User: The target is a DUF3861 family protein from Pseudoxanthomonas.

Target sequence: MFAMRPRPHRYRITVTPVEEDGHPCHHRCSIEFEHRASQDWMQLLETLQRHRQLSADERAGTLISSRLLHDIAQRHRDAGEDLFAPLQPALERFIAGLDPRR

Starting minibinder: MRRRRRLRLVLLITIEYENDDGSLGYMFLFIFRDDRGDLYVGYALRSSEDDEEEALREALARFR

A model of the two together, with the target as the first chain:
Amino acid sequence: MFAMRPRPHRYRITVTPVEEDGHPCHHRCSIEFEHRASQDWMQLLETLQRHRQLSADERAGTLISSRLLHDIAQRHRDAGEDLFAPLQPALERFIAGLDPRR
Amino acid sequence: MRRRRRLRLVLLITIEYENDDGSLGYMFLFIFRDDRGDLYVGYALRSSEDDEEEALREALARFR
């Protein structure tokens, strides 16, 4: 009998600059990394639809950037030198404000 | 009155994720820059990584 455990929300993220000739830079200029998120970003995107001050595009960008930053900051919270400590309270308030029940 | 923007793509972010049924999904995030240097984000979802051009066209349509 398998033990039930939460499924990680794995995202493979590729960041590709656009060359001066207008074409994406593939393989040689791209940055690729994997992120294991604490929450399902695709579900969260649906809940952000209530924030009509933002366009749909802005909601997607805000979600991805804030959740990525928050997850990274949480991993460093107990580090001896915490680069993110000055940001943490404001970031947590911002993320809480995105909650559709508020 | 619609605001016109001349936007140039400067950065592409592709996020590959796994759906509940095990299939792969792709979110394309496009960062555009206008003549003044201001940045804008567009996004589109696709089921294939090869659909980038179609995704770009969809995201740009929202800025017309």

Expert: Every structure and outcome here reflects a computed view of the interface, not a laboratory measurement.

User: What does changing the binder's phenylalanine 63 to lysine do?

Expert: It is predicted to strengthen binding. Phe63, on the binder's helix, only grazes target Asp57, whereas lysine forms a salt bridge with it. That charge pairing probably outweighs binder Leu11 losing contact with target Pro17. This mutant becomes the current lead.

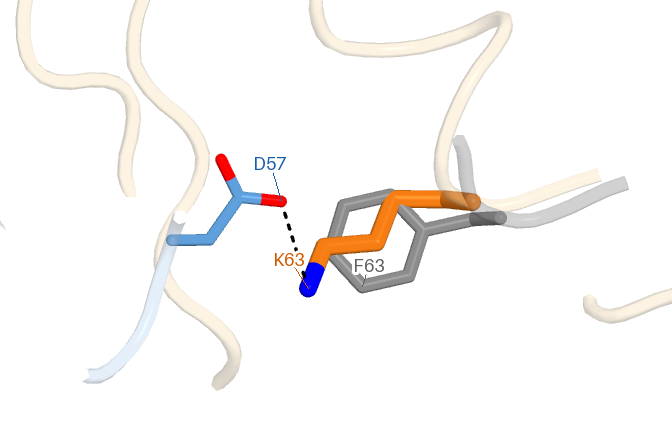
Phenylalanine 63 to lysine beside target Asp57, with the old side chain gray, the new one orange and target residues blue. In every panel, a dashed line is a polar contact in that particular model; a bond that most other predictions lack is treated as absent in the text.

User: What about leucine 12 to asparagine with methionine 27 to tryptophan?

Expert: Computed binding goes down sharply. In the current lead, binder Leu12 makes backbone hydrogen bonds with target Thr16, and Met27 rests against target Ile64. The mutant has no reliable docked arrangement, and either substitution could be responsible.

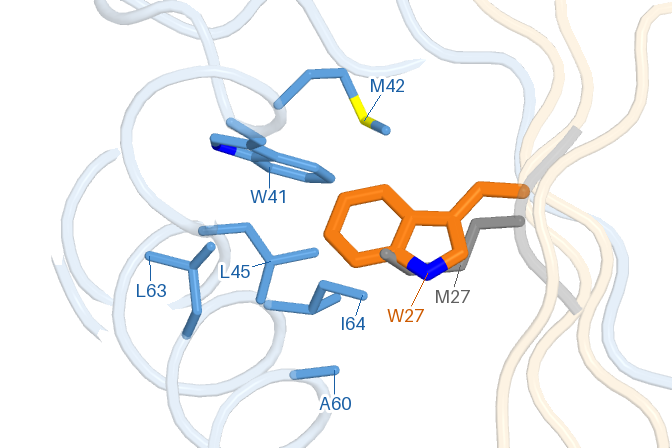
Methionine 27 to tryptophan near target Met42, Leu45 and Ile64.

User: And arginine 62 to lysine?

Expert: This is expected to reduce affinity. Both side chains reach from the helix to form a salt bridge with target Asp57, so the contacts don't explain it. Arginine's broader charged group may hold the carboxylate better.

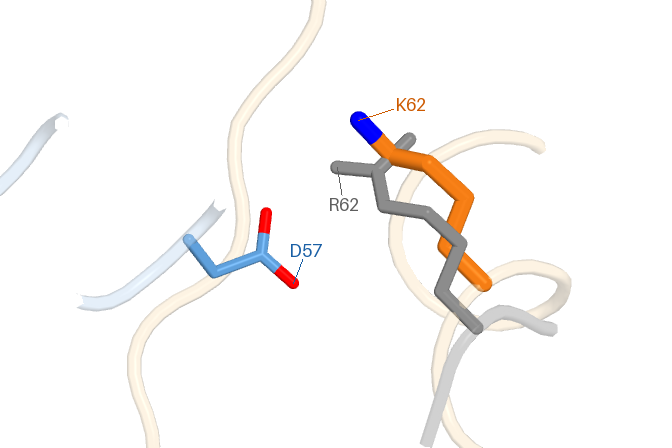
Arginine 62 to lysine beside target Asp57.

User: How does glutamate 16 to tryptophan fare?

Expert: It is predicted to weaken binding greatly. Tryptophan keeps the first strand's backbone bonding and packing with target Arg12 but cannot form glutamate's salt bridge, the likely cost. Binder Leu29 also loses target Ile64.

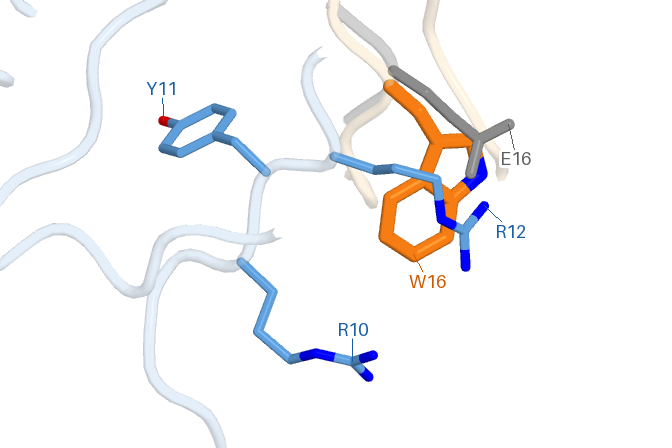
Glutamate 16 to tryptophan near target Arg10, Tyr11 and Arg12.

User: Isoleucine 15 to phenylalanine?

Expert: Expect a much weaker binder. Ile15 nestles among target Tyr11, Ile13, Trp41 and Ile64. Phenylalanine loses Tyr11, while binder Leu29 and Tyr43 lose packing on the target's helices, suggesting that the ring is too bulky for this pocket.

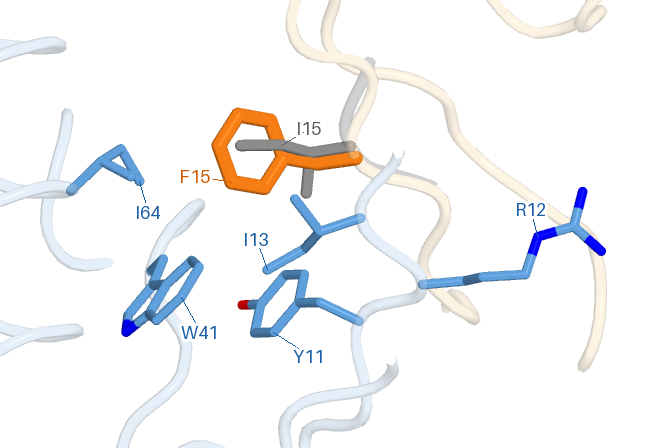
Isoleucine 15 to phenylalanine among target Tyr11, Ile13, Trp41 and Ile64.

User: What happens with valine 10 to methionine and leucine 12 to glutamine?

Expert: Computed binding drops steeply. Both positions keep their backbone hydrogen bonds, to target Val18 and Thr16 respectively, so the contacts offer no clear cause. The new side chains may support the binder's first strand less well.

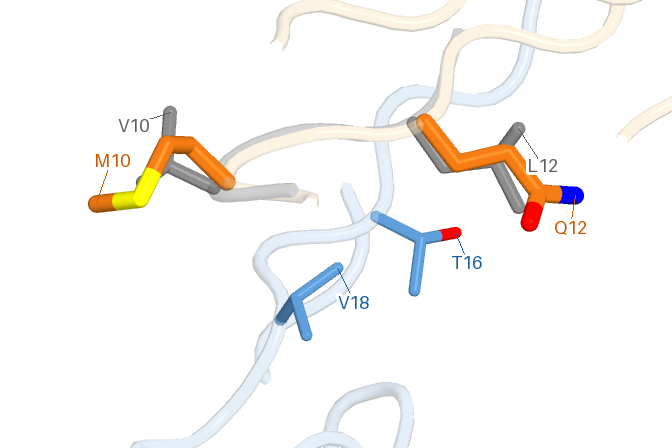
Valine 10 to methionine and leucine 12 to glutamine opposite target Val18 and Thr16.

User: And aspartate 20 to tyrosine with methionine 27 to tryptophan?

Expert: The pair is predicted to destabilize the complex greatly. Loop residue Asp20 skims target Arg7, while tyrosine leans on target Pro6. Trp27 adds target Met42, Leu45 and Ala60 to methionine's Ile64 contact, but binder Tyr43 loses target Ala56. Tryptophan may crowd this patch, though neither mutant containing it isolates its effect.

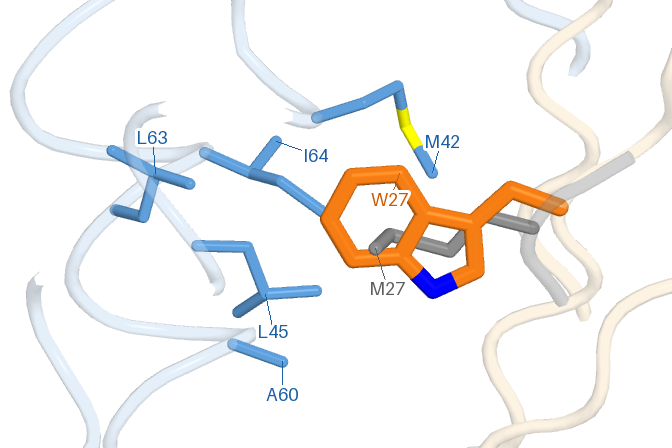
Methionine 27 to tryptophan among target Met42, Leu45, Ala60 and Ile64.

User: What about leucine 9 to tyrosine plus isoleucine 13 to proline?

Expert: Predicted binding is far weaker, with no dependable placement on the target. Binder Leu9 and Ile13 normally lie against target Val18 and Val15. Proline lacks an amide hydrogen and could distort the middle of the strand, but tyrosine may contribute too.

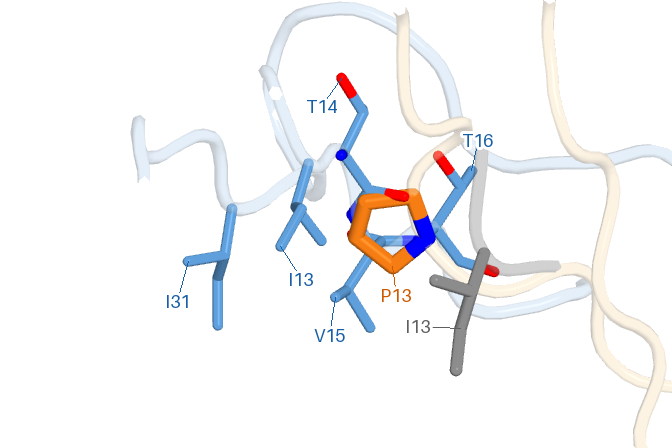
Isoleucine 13 to proline, overlaid on the earlier design's pose, near target Thr14, Val15 and Thr16.

User: Leucine 11 to phenylalanine with threonine 14 to tyrosine?

Expert: These are expected to reduce affinity severely. Binder Leu11 touches target Val15, and binder Thr14 pairs backbones with the target's own Thr14. The mutant finds no convincing fit, perhaps because the added rings obstruct strand pairing.

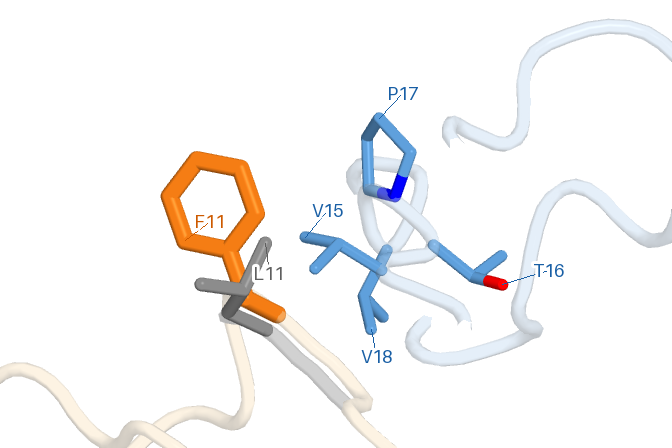
Leucine 11 to phenylalanine near target Val15, Pro17 and Val18.

User: How about aspartate 38 to arginine and glutamate 52 to valine?

Expert: Computed binding stays about the same. Binder position 38 has no lasting target contact either way, and valine gives up only Glu52's faint brush with target Pro24. Both seem peripheral, and the current lead stays.

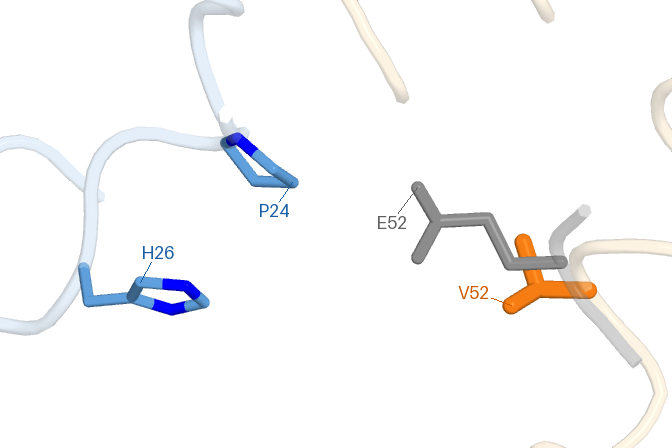
Glutamate 52 to valine near target Pro24 and His26.

User: Tyrosine 17 to histidine together with tyrosine 43 to methionine?

Expert: This mutant is expected to be a weaker binder. His17 retains tyrosine's contacts with target Tyr11 and Met42. On the third strand, Met43 holds on to target Asp57 and Ala60 but loses target Leu45 and Ala56. Reduced coverage of the helices is a plausible cause, though histidine could also matter.

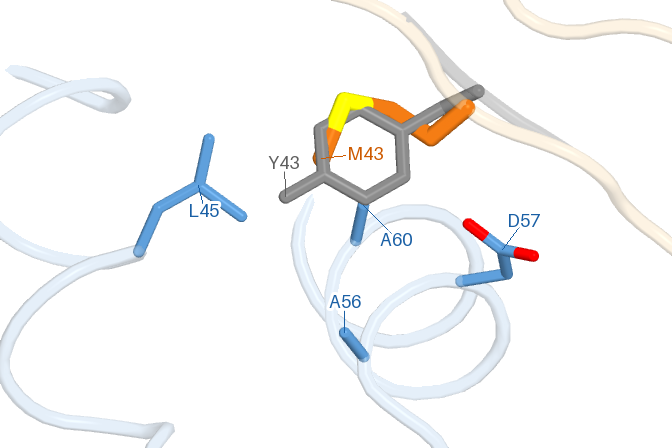
Tyrosine 43 to methionine near target Leu45, Ala56, Asp57 and Ala60.

User: And leucine 11 to lysine with leucine 12 to valine?

Expert: They are predicted to destabilize the complex severely, leaving its arrangement uncertain. The leucines supply packing on target Val15 and backbone bonding to target Thr16. A charge beside nonpolar Val15 may be costly, although the substitutions cannot be separated.

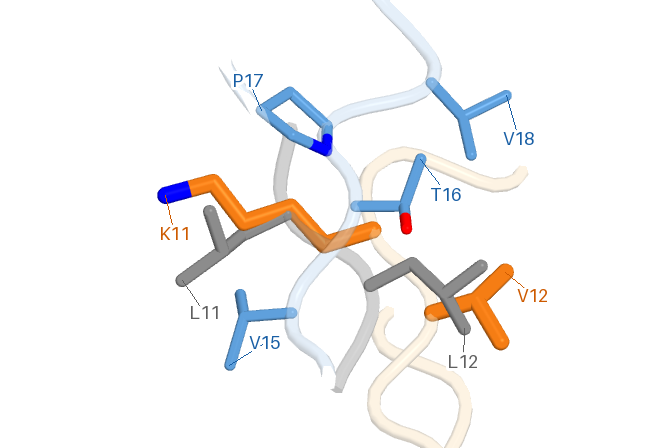
Leucine 11 to lysine and leucine 12 to valine along target Val15 through Val18.

User: What do leucine 9 to proline and valine 41 to isoleucine do?

Expert: Computed binding goes up. Pro9, near the strand's start, preserves leucine's contact with target Val18. The longer Ile41 presses against target Asp57, which valine only skirts, and binder Glu52 gains a hydrogen bond to target His26. These gains may offset packing lost by binder Leu29 and Tyr43. Both substitutions enter the current lead.

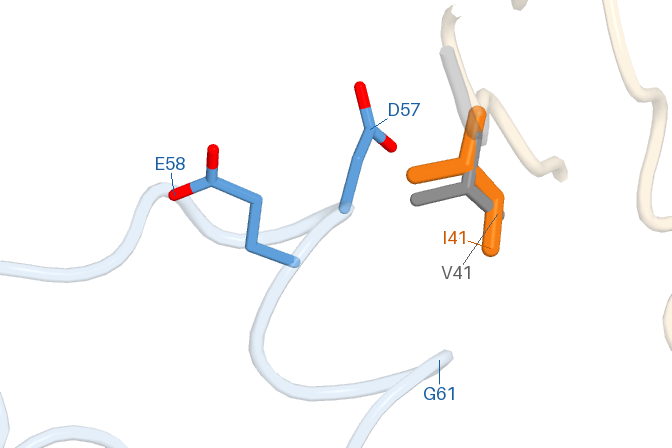
Valine 41 to isoleucine near target Asp57, Glu58 and Gly61.

User: Glycine 42 to tyrosine with lysine 63 to arginine?

Expert: The combination is predicted to weaken binding. Tyr42 leans on target Asp57, which glycine hardly reaches, but Arg63 fails to keep lysine's salt bridge there. Binder Leu45 also loses target Met42. The ring may get in the way of the charge pairing.

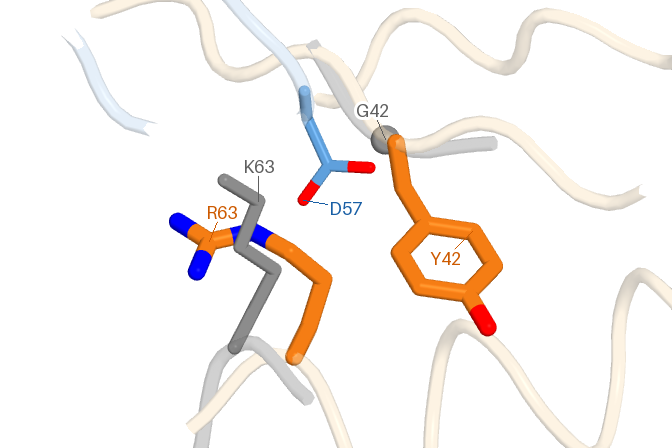
Glycine 42 to tyrosine and lysine 63 to arginine around target Asp57.

User: What about isoleucine 15 to arginine?

Expert: Computed binding plunges, and no credible docking emerges. Arginine would put a long, charged side chain into the pocket lined by target Tyr11, Ile13, Trp41 and Ile64. Taken with phenylalanine, this suggests that the site needs something both compact and nonpolar.

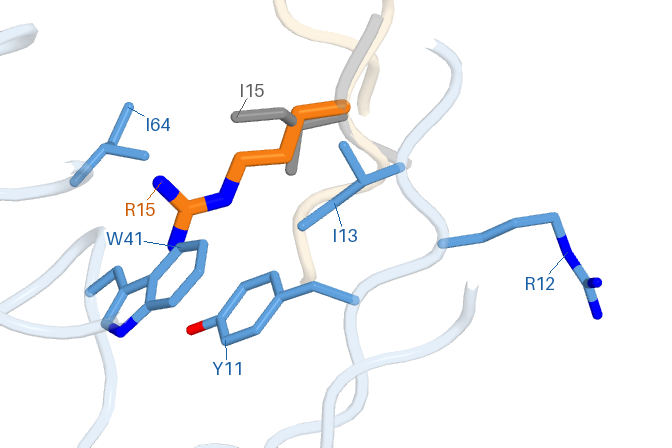
Isoleucine 15 to arginine, overlaid on the earlier design's pose, among target Tyr11, Ile13, Trp41 and Ile64.

User: Arginine 8 to proline and glutamate 16 to glutamine?

Expert: A far weaker binder is expected, without a trustworthy pose. Binder Arg8 only brushes target Val18 through Glu20, whereas Glu16 forms the salt bridge to target Arg12. Neutral glutamine cannot replace that charge, echoing the result with tryptophan 16, though proline may also disturb the strand.

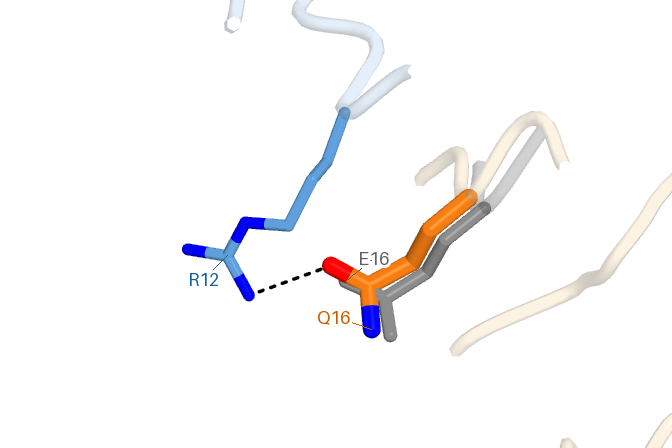
Glutamate 16 to glutamine beside target Arg12.

User: How do leucine 29 to methionine and glycine 42 to alanine fare?

Expert: They are expected to enhance affinity. In the current lead, second-strand Leu29 scarcely reaches target Ile64, while flexible methionine settles against target Ala60. Ala42, like glycine, only grazes target Asp57, but neighboring Ile41 gains contact with target Glu58. Closer packing on this helix may explain the gain, and both substitutions are carried forward.

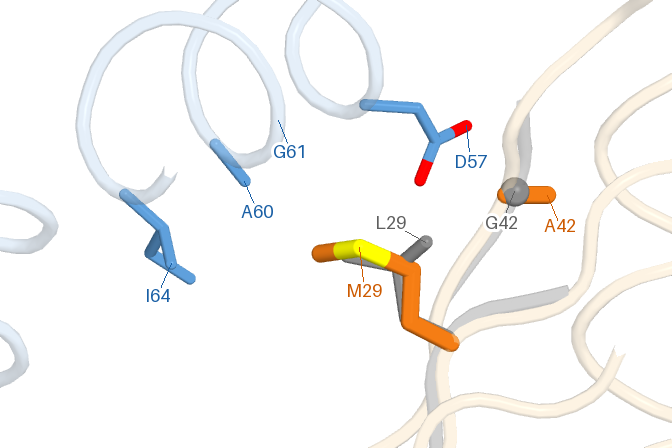
Leucine 29 to methionine and glycine 42 to alanine near target Asp57, Ala60 and Ile64.

User: Valine 10 to isoleucine?

Expert: Predicted binding is essentially unchanged. Both residues are branched, suit a strand and bond to target Val18 through the backbone. The current lead keeps valine.

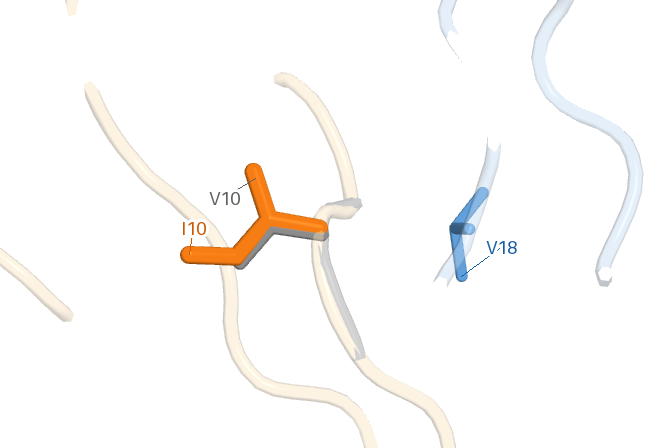
Valine 10 to isoleucine opposite target Val18.

User: And leucine 11 to valine with glutamate 53 to serine?

Expert: Computed binding holds roughly level. The shorter Val11 only skims target Val15, where leucine packs, and binder position 53 makes no consistent target contact either way. Position 11 apparently tolerates a smaller nonpolar residue. Neither substitution is kept.

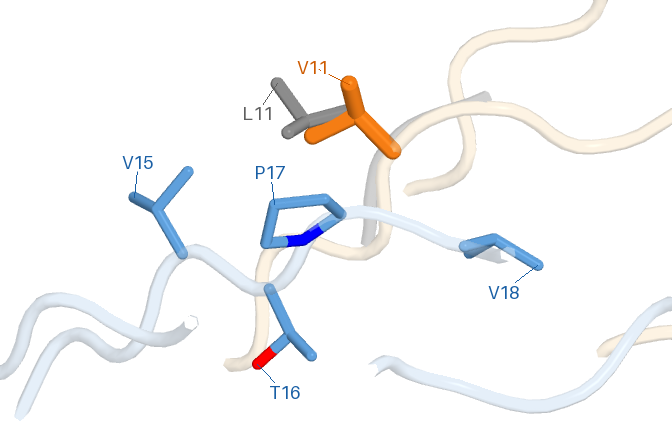
Leucine 11 to valine near target Val15, Thr16 and Val18.

User: Which design comes out best, and what does this target want?

Expert: The best combines phenylalanine 63 to lysine, leucine 9 to proline, valine 41 to isoleucine, leucine 29 to methionine and glycine 42 to alanine. It is predicted to bind far more strongly than the start, with a confidently modelled interface.

Its sequence: MRRRRRLRPVLLITIEYENDDGSLGYMFMFIFRDDRGDLYIAYALRSSEDDEEEALREALARKR

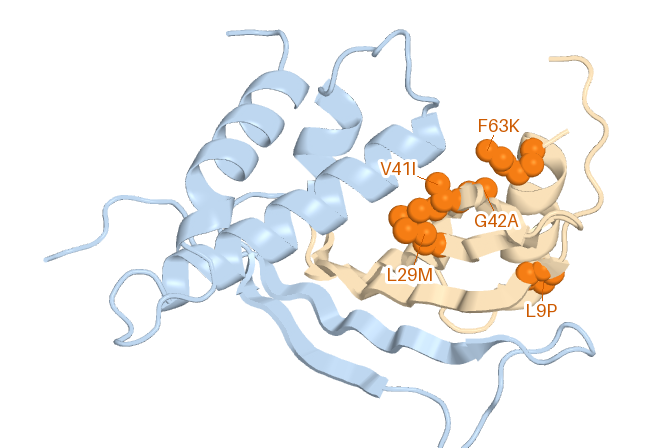
The whole final complex, with the target pale blue, the binder pale orange and side chains that differ from the start as orange spheres.

The predictions favor a binder strand whose positions 10, 12, 14 and 16 pair backbones with target Val18, Thr16, Thr14 and Arg12. Along it, they favor modest nonpolar side chains at 11 and 13, isoleucine in the pocket at 15, and glutamate at 16 for target Arg12.

Against the target's helices, the favored binder residues are Tyr17, Met27, Met29, Ile41, Tyr43 and Leu45, with a small residue at 42. Target Asp57 suits nearby positive charge, particularly binder Arg62. Lys63 also helps when introduced, although its salt bridge is not evident in the final model.

The predictions argue against bulk or charge at binder position 15 and against neutralizing 16. Less certainly, since these come from paired substitutions, they disfavor tryptophan at 27, proline in mid-strand and polar replacements for Leu11 or Leu12.